The starting design is a 94-residue helical minibinder against a DUF1569-containing protein from Pirellulaceae. All the structures and binding outcomes described here come from computation, and none has been measured.

Target sequence: MNHRSLHFDTLNDAMAEAERLAATDVVTTGSYSFGQILDHLGRTLRMATGDIDPPKVPLLLKLFGPLVRGRIIKGPAKPGFKLPSVLQDYFWSQDDIPVDSALSDLKSAHQRFAGMQEVPRNPMFGKLSHEQTEQLQCRHFELHLGFVNEA

Starting binder: HPSPAQQEANDALRQEVISKLVEVIYKLDAAVTDFKKRTDDPKILANLLKHAGEIIKIFEEIFRAEPSDLAAILQKLIDFEKEIEKLAAKIAQQ

The predicted pose of the binder on its target:
Amino acid sequence: MNHRSLHFDTLNDAMAEAERLAATDVVTTGSYSFGQILDHLGRTLRMATGDIDPPKVPLLLKLFGPLVRGRIIKGPAKPGFKLPSVLQDYFWSQDDIPVDSALSDLKSAHQRFAGMQEVPRNPMFGKLSHEQTEQLQCRHFELHLGFVNEA
Amino acid sequence: HPSPAQQEANDALRQEVISKLVEVIYKLDAAVTDFKKRTDDPKILANLLKHAGEIIKIFEEIFRAEPSDLAAILQKLIDFEKEIEKLAAKIAQQ
């Protein structure tokens, strides 16, 4: 599996790469199309801003979240994690999504995040600063944009 | 120092271990939810609590695992998943 190793210092940098790829002919090396990837990134960013309710997190994961969040924020985010099957449709569209509309929604979510001083409590990791939340989003963009390659 | 190929294999196995742990936690959570709907049997409750404790121990083991430990931890999680599935089936019969 060809997974590009990416690093973004800011979410602005991550968005710039998403926009660059959207203006380019691309192929994906994972299970999802580029449109599905952009939609997924948008959903998780909107969960972080509180515009979408996240799914309930089991108590055991909530107990472990704060212990591991520093490692996750620092990265790098390694490919190969499988989302529990019961969460798949909550986080991923089953259908392809037009790149233009998915990118537009993602840009709106990014602008919403950038305009906030504080974010809601993270259901997995607890209270995070805006900066910690930005770094988590950067790691998430790195992971998924890493499956998108120029054709 | 591991080769690039061995490093990739170690990374993939670690992700598989983490994925299995998370899947097992979700299955246990589903069993707890179903237990609350179906029964108040104290023996079933005790088993659910025992399994929660076992997950905590496995998490601690993963936290300090070397690459050479990962296959054994994965097998432990697979065996534990089967025990949770058995318990979930008992709850469904209530």

Helix 1 of the binder runs along a target loop. D11 forms a salt bridge with target K78, Q15 lies against target K78 and G80, and I18, S19 and V22 gather around target F81, with S19 also hydrogen-bonding to the backbone of target K82. Further along, I25, Y26 and D29 cover the area around target P58. Helix 2 sets I55, I56 and F59 against a hydrophobic helical face formed by target L60, F64 and V68, while F63 reaches target R71.

Each step makes its swaps on the running best, initially the starting design. Residues belong to the binder unless marked as the target's.

The binder bearing A52Y is predicted to underperform the running best by a wide margin. On helix 2, alanine only grazes target L60, whereas tyrosine rests against it. E23 gains hydrogen bonds to target S85, but Q15 loses target G80, and I18 and V22 lose target F81. The bulky ring may gain its contact at the cost of helix 1's fit along the loop.

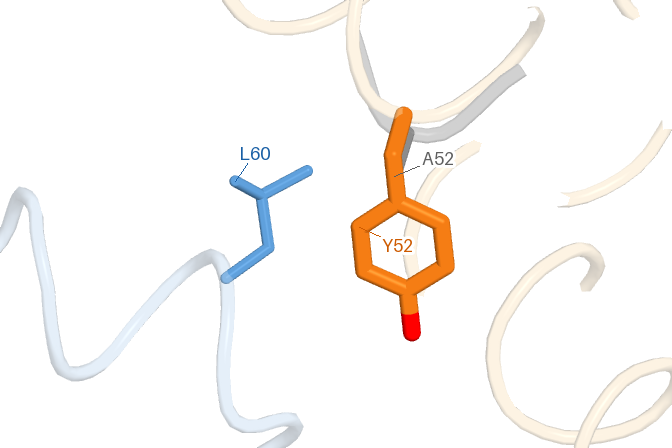
A52Y beside target L60, with the old side chain in gray, the new one in orange and the target in blue. These views use one predicted model apiece and draw its polar contacts as dashes; the text follows the consensus of the predictions, so the two can differ.

Bearing E23I/I56L, the binder is expected to bind the target less strongly. On helix 1, isoleucine makes fuller contact with target P84 than E23 does, and on helix 2, leucine keeps the contacts of I56 with target L60 and F64. However, I25 loses target L60 and I55 loses target F64, suggesting that one swap or both disturb the surrounding packing.

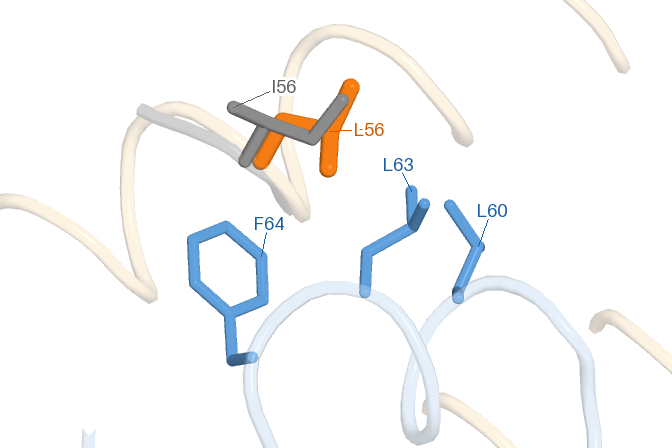
I56L with target L60, L63 and F64.

The modelled interaction between the target and the I18N variant suffers badly. I18 lies against target F81, and with asparagine there the binder cannot be placed reliably. A polar amide is probably a poor partner for that aromatic ring.

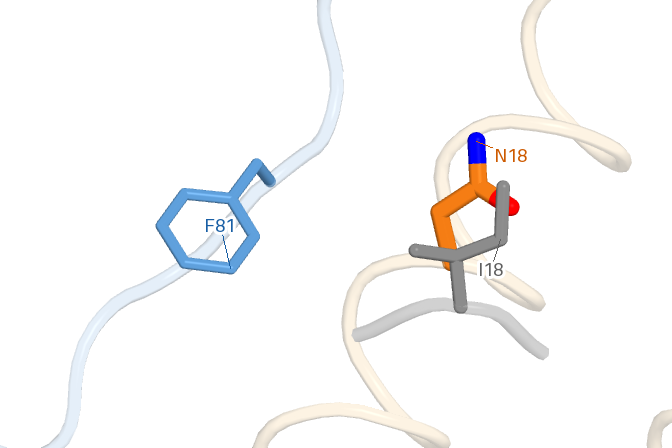
I18N next to target F81.

Given L28F, the variant is expected to surpass the running best in binding the target. Leucine at this helix 1 position scarcely reaches target L60, but phenylalanine settles against it, although I25 gives up its own contact there. A flat ring seems to suit this edge of the hydrophobic patch. L28F is carried forward.

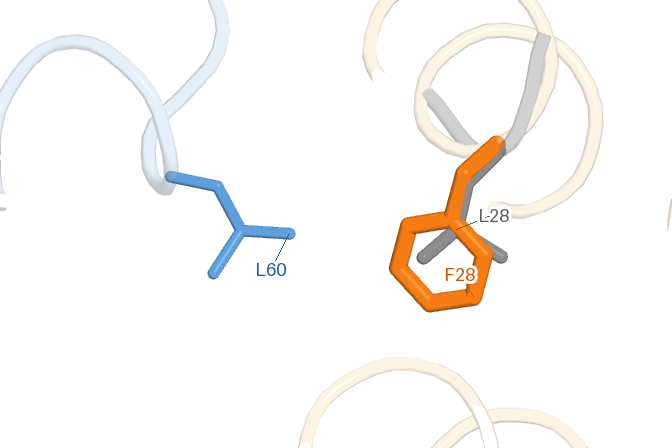
L28F beside target L60.

The binder bearing I56T/F63L is predicted to outperform the running best. Both swaps shrink side chains on helix 2. Threonine keeps target F64 but lets go of target L60, and where F63 leans on target R71, leucine only brushes target V68 and R71. These reduced contacts do not explain the gain, and neither swap can be credited alone. Both join the running best.

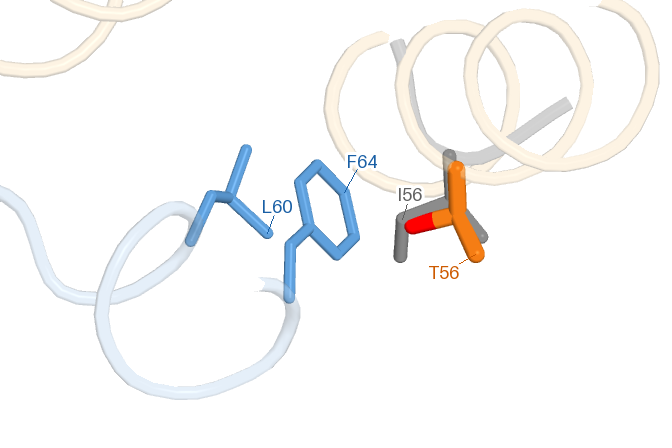
I56T with target L60 and F64.

Bearing Q15T/F59L, the binder is predicted to bind much less strongly. Threonine at 15 keeps target G80 and trades target K78 for target F81. F59 by now spans target F64, L67 and V68, but leucine reaches only target F64, which I25 and I55 both lose. Thinner coverage of the target helix is a plausible cause, though the two swaps are not separated.

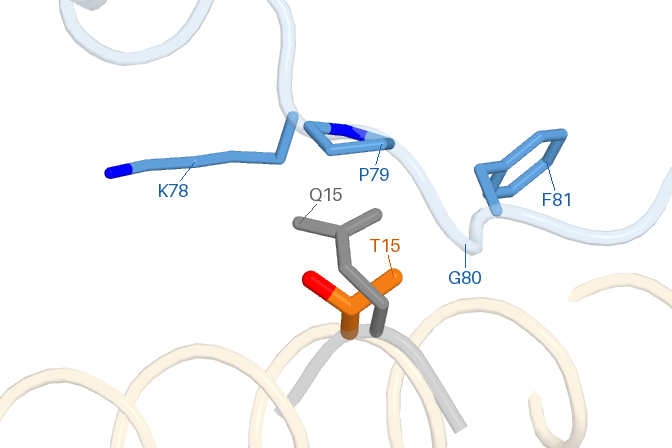
Q15T with target K78, P79, G80 and F81.

The computed interaction between the target and the S19T/F59L variant suffers heavily. No reliable bound arrangement emerges, so the new contacts are unknown. Threonine's extra methyl group could crowd the spot where serine bonds to the backbone of target K82, and F59L again removes a broad aromatic contact.

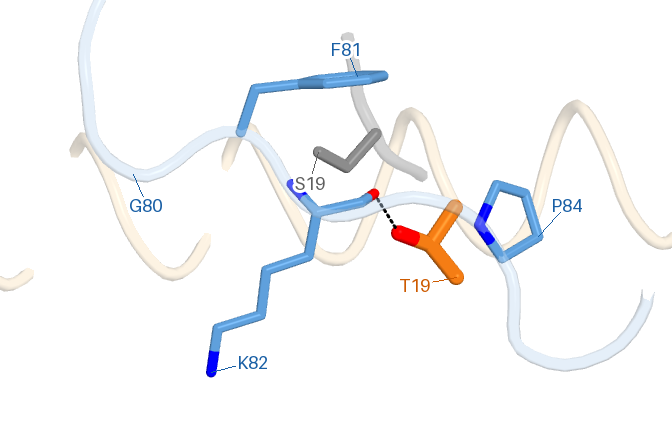
S19T with target G80, F81, K82 and P84.

Given E60F/F80L, the variant is expected to bind the target better than the running best. E60 on helix 2 has no stable target partner, whereas phenylalanine reaches target L67. Position 80 on helix 3 makes no lasting contact with the target before or after, and Q15 slips off target K78. Wider hydrophobic coverage is the likelier explanation, but F80L could contribute through the binder's fold. Both swaps are kept.

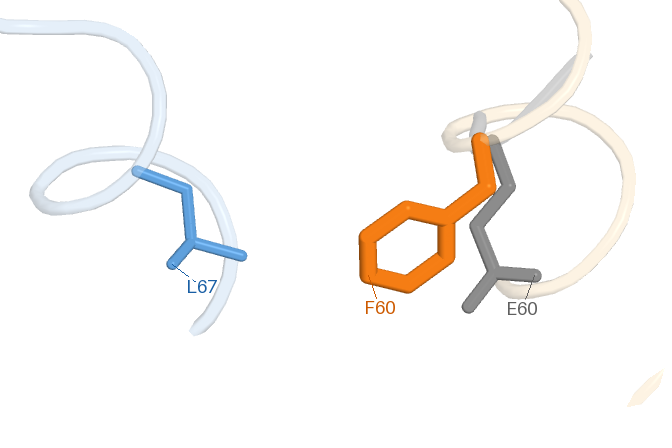
E60F beside target L67.

The binder bearing D11P/S19K is predicted to fall far behind the running best. Proline touches target P79 in place of the salt bridge to target K78. Lysine loses serine's contacts with target F81 and K82, including the backbone hydrogen bond. The binder shifts, with V22 leaving target F81 and Y26 leaving target P84. Proline may distort helix 1, and lysine may be too long to sit this close to a loop that is already positively charged.

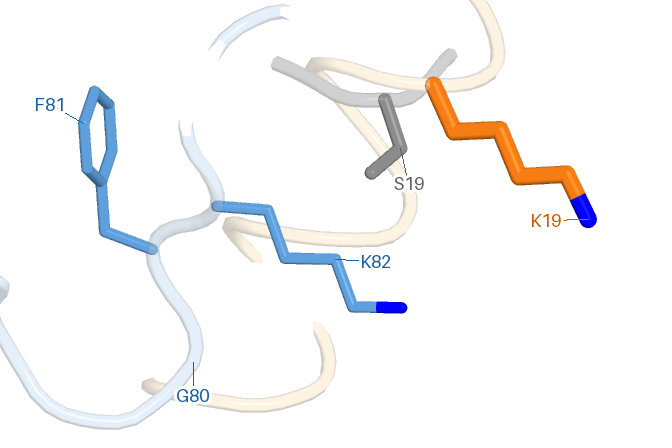
S19K with target G80, F81 and K82.

Bearing D11T/F59I, the binder is expected to bind far less strongly. Threonine cannot form the salt bridge and hardly meets target K78, while isoleucine keeps target F64 but misses target L67 and V68. The binder moves, and Q15, I18 and S19 lose their packing against target G80, F81 and K82, respectively. As with leucine, an aliphatic side chain at 59 appears unable to stand in for the ring, though D11T may share the blame.

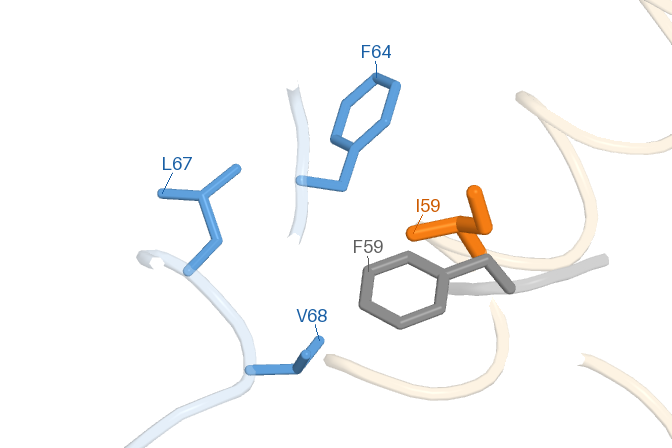
F59I with target F64, L67 and V68.

The predicted interaction between the target and the I18A/Y26D variant suffers severely, and the complex cannot be modelled with confidence. In the running best, I18 meets target F81 and Y26 nestles among target P58, L61, P84 and L87. Both swaps strip nonpolar surface from helix 1, and aspartate would also bring a charge into a hydrophobic cluster, which is likely to be costly.

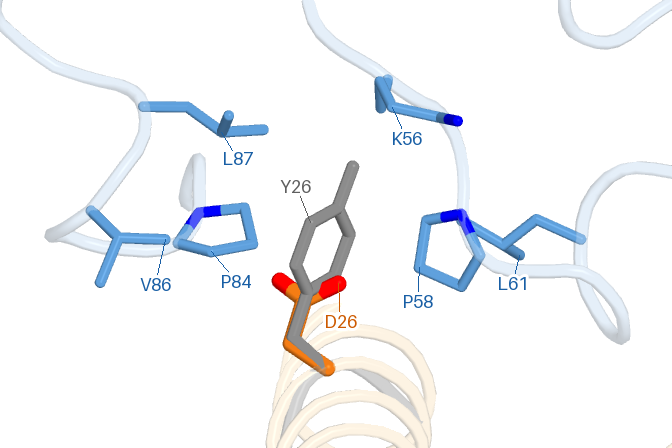
Y26D, laid onto the earlier design's pose, with target K56, P58, L61, P84, V86 and L87.

Given D11E, the variant is expected to roughly equal the running best in binding the target. The longer glutamate still lies against target K78 but no longer forms the salt bridge, which suggests that the bridge itself adds little. The running best keeps D11.

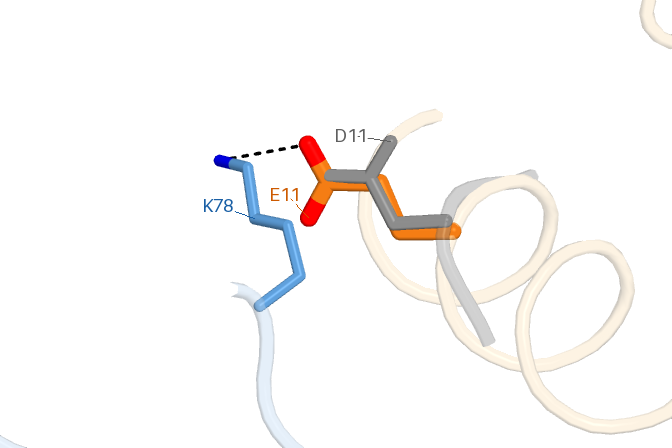
D11E beside target K78.

The binder bearing F28H/F35Y is predicted to perform like the running best. Histidine only skims target L60, where phenylalanine makes full contact, and position 35, further along helix 1, has no settled target contact with either side chain. Close packing at 28 may therefore be only part of the reason for the earlier gain from L28F. Neither swap is kept.

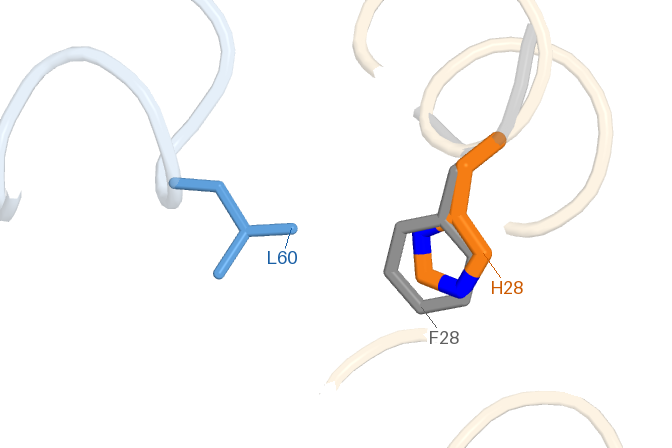
F28H next to target L60.

Bearing A12R/I18A, the binder binds the target with about the same predicted strength. Position 12 on helix 1 has no regular target partner either way. Alanine at 18 still meets target F81, and V22 picks up target L61. A small nonpolar residue thus seems acceptable at 18, pointing to polarity as the trouble with I18N and to Y26D as the main liability in I18A/Y26D. The running best is unchanged.

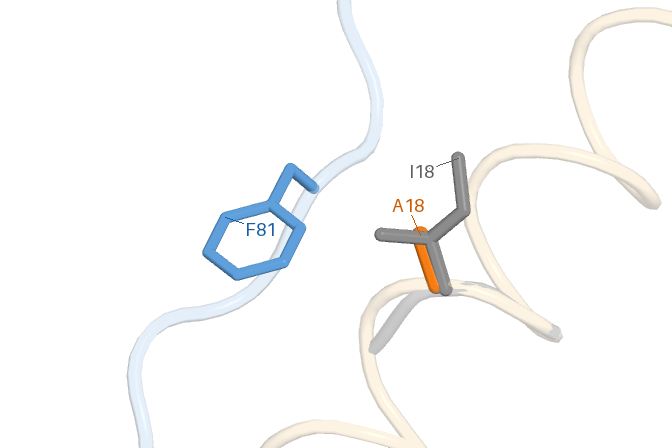
I18A beside target F81.

The modelled interaction between the target and the Q15M/F35Y variant is essentially unaffected. Glutamine at this stage touches only target G80, while methionine also extends to target K78 and F81. Y35 again finds no consistent partner. The added contacts bring no clear benefit, and neither swap is carried forward.

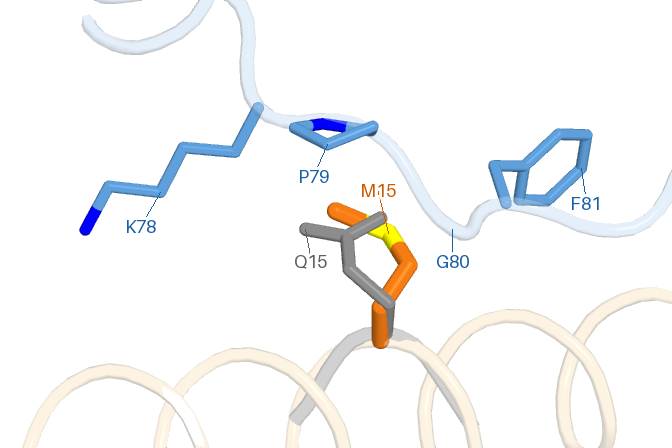
Q15M with target K78, P79, G80 and F81.

The best design overall carries L28F/I56T/E60F/F63L/F80L and is predicted to bind far better than the starting design.

Final binder: HPSPAQQEANDALRQEVISKLVEVIYKFDAAVTDFKKRTDDPKILANLLKHAGEITKIFFEILRAEPSDLAAILQKLIDLEKEIEKLAAKIAQQ

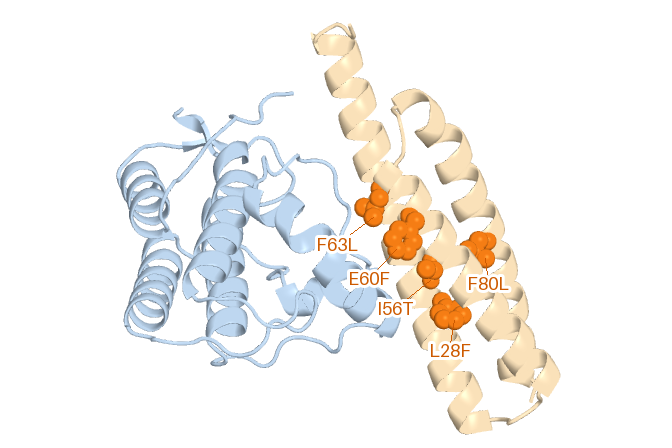
The final complex, with the target in pale blue, the binder in pale orange and the side chains that differ from the start as orange spheres.

Against this target, the predictions favor a binder that covers the hydrophobic face at target L60, F64, L67 and V68 while keeping helix 1 seated along the loop around target F81. On the helical face they favor aromatic side chains: a ring at 28 and phenylalanine at 59 and 60, supported by I25 and I55, with the smaller T56 and L63 alongside. On the loop side they favor a nonpolar residue at 18, serine at 19 for its backbone hydrogen bond, and tyrosine at 26 among the target's prolines and leucines. The evidence for 19, 26, 56, 59, 60 and 63 comes only from paired swaps, so those preferences are less certain. There is some latitude at 11 and 15, which accept glutamate and methionine, respectively.

The predictions argue against tyrosine at 52 and asparagine at 18. More tentatively, they also disfavor aspartate at 26, aliphatic replacements for F59, larger side chains at 19 and proline at 11.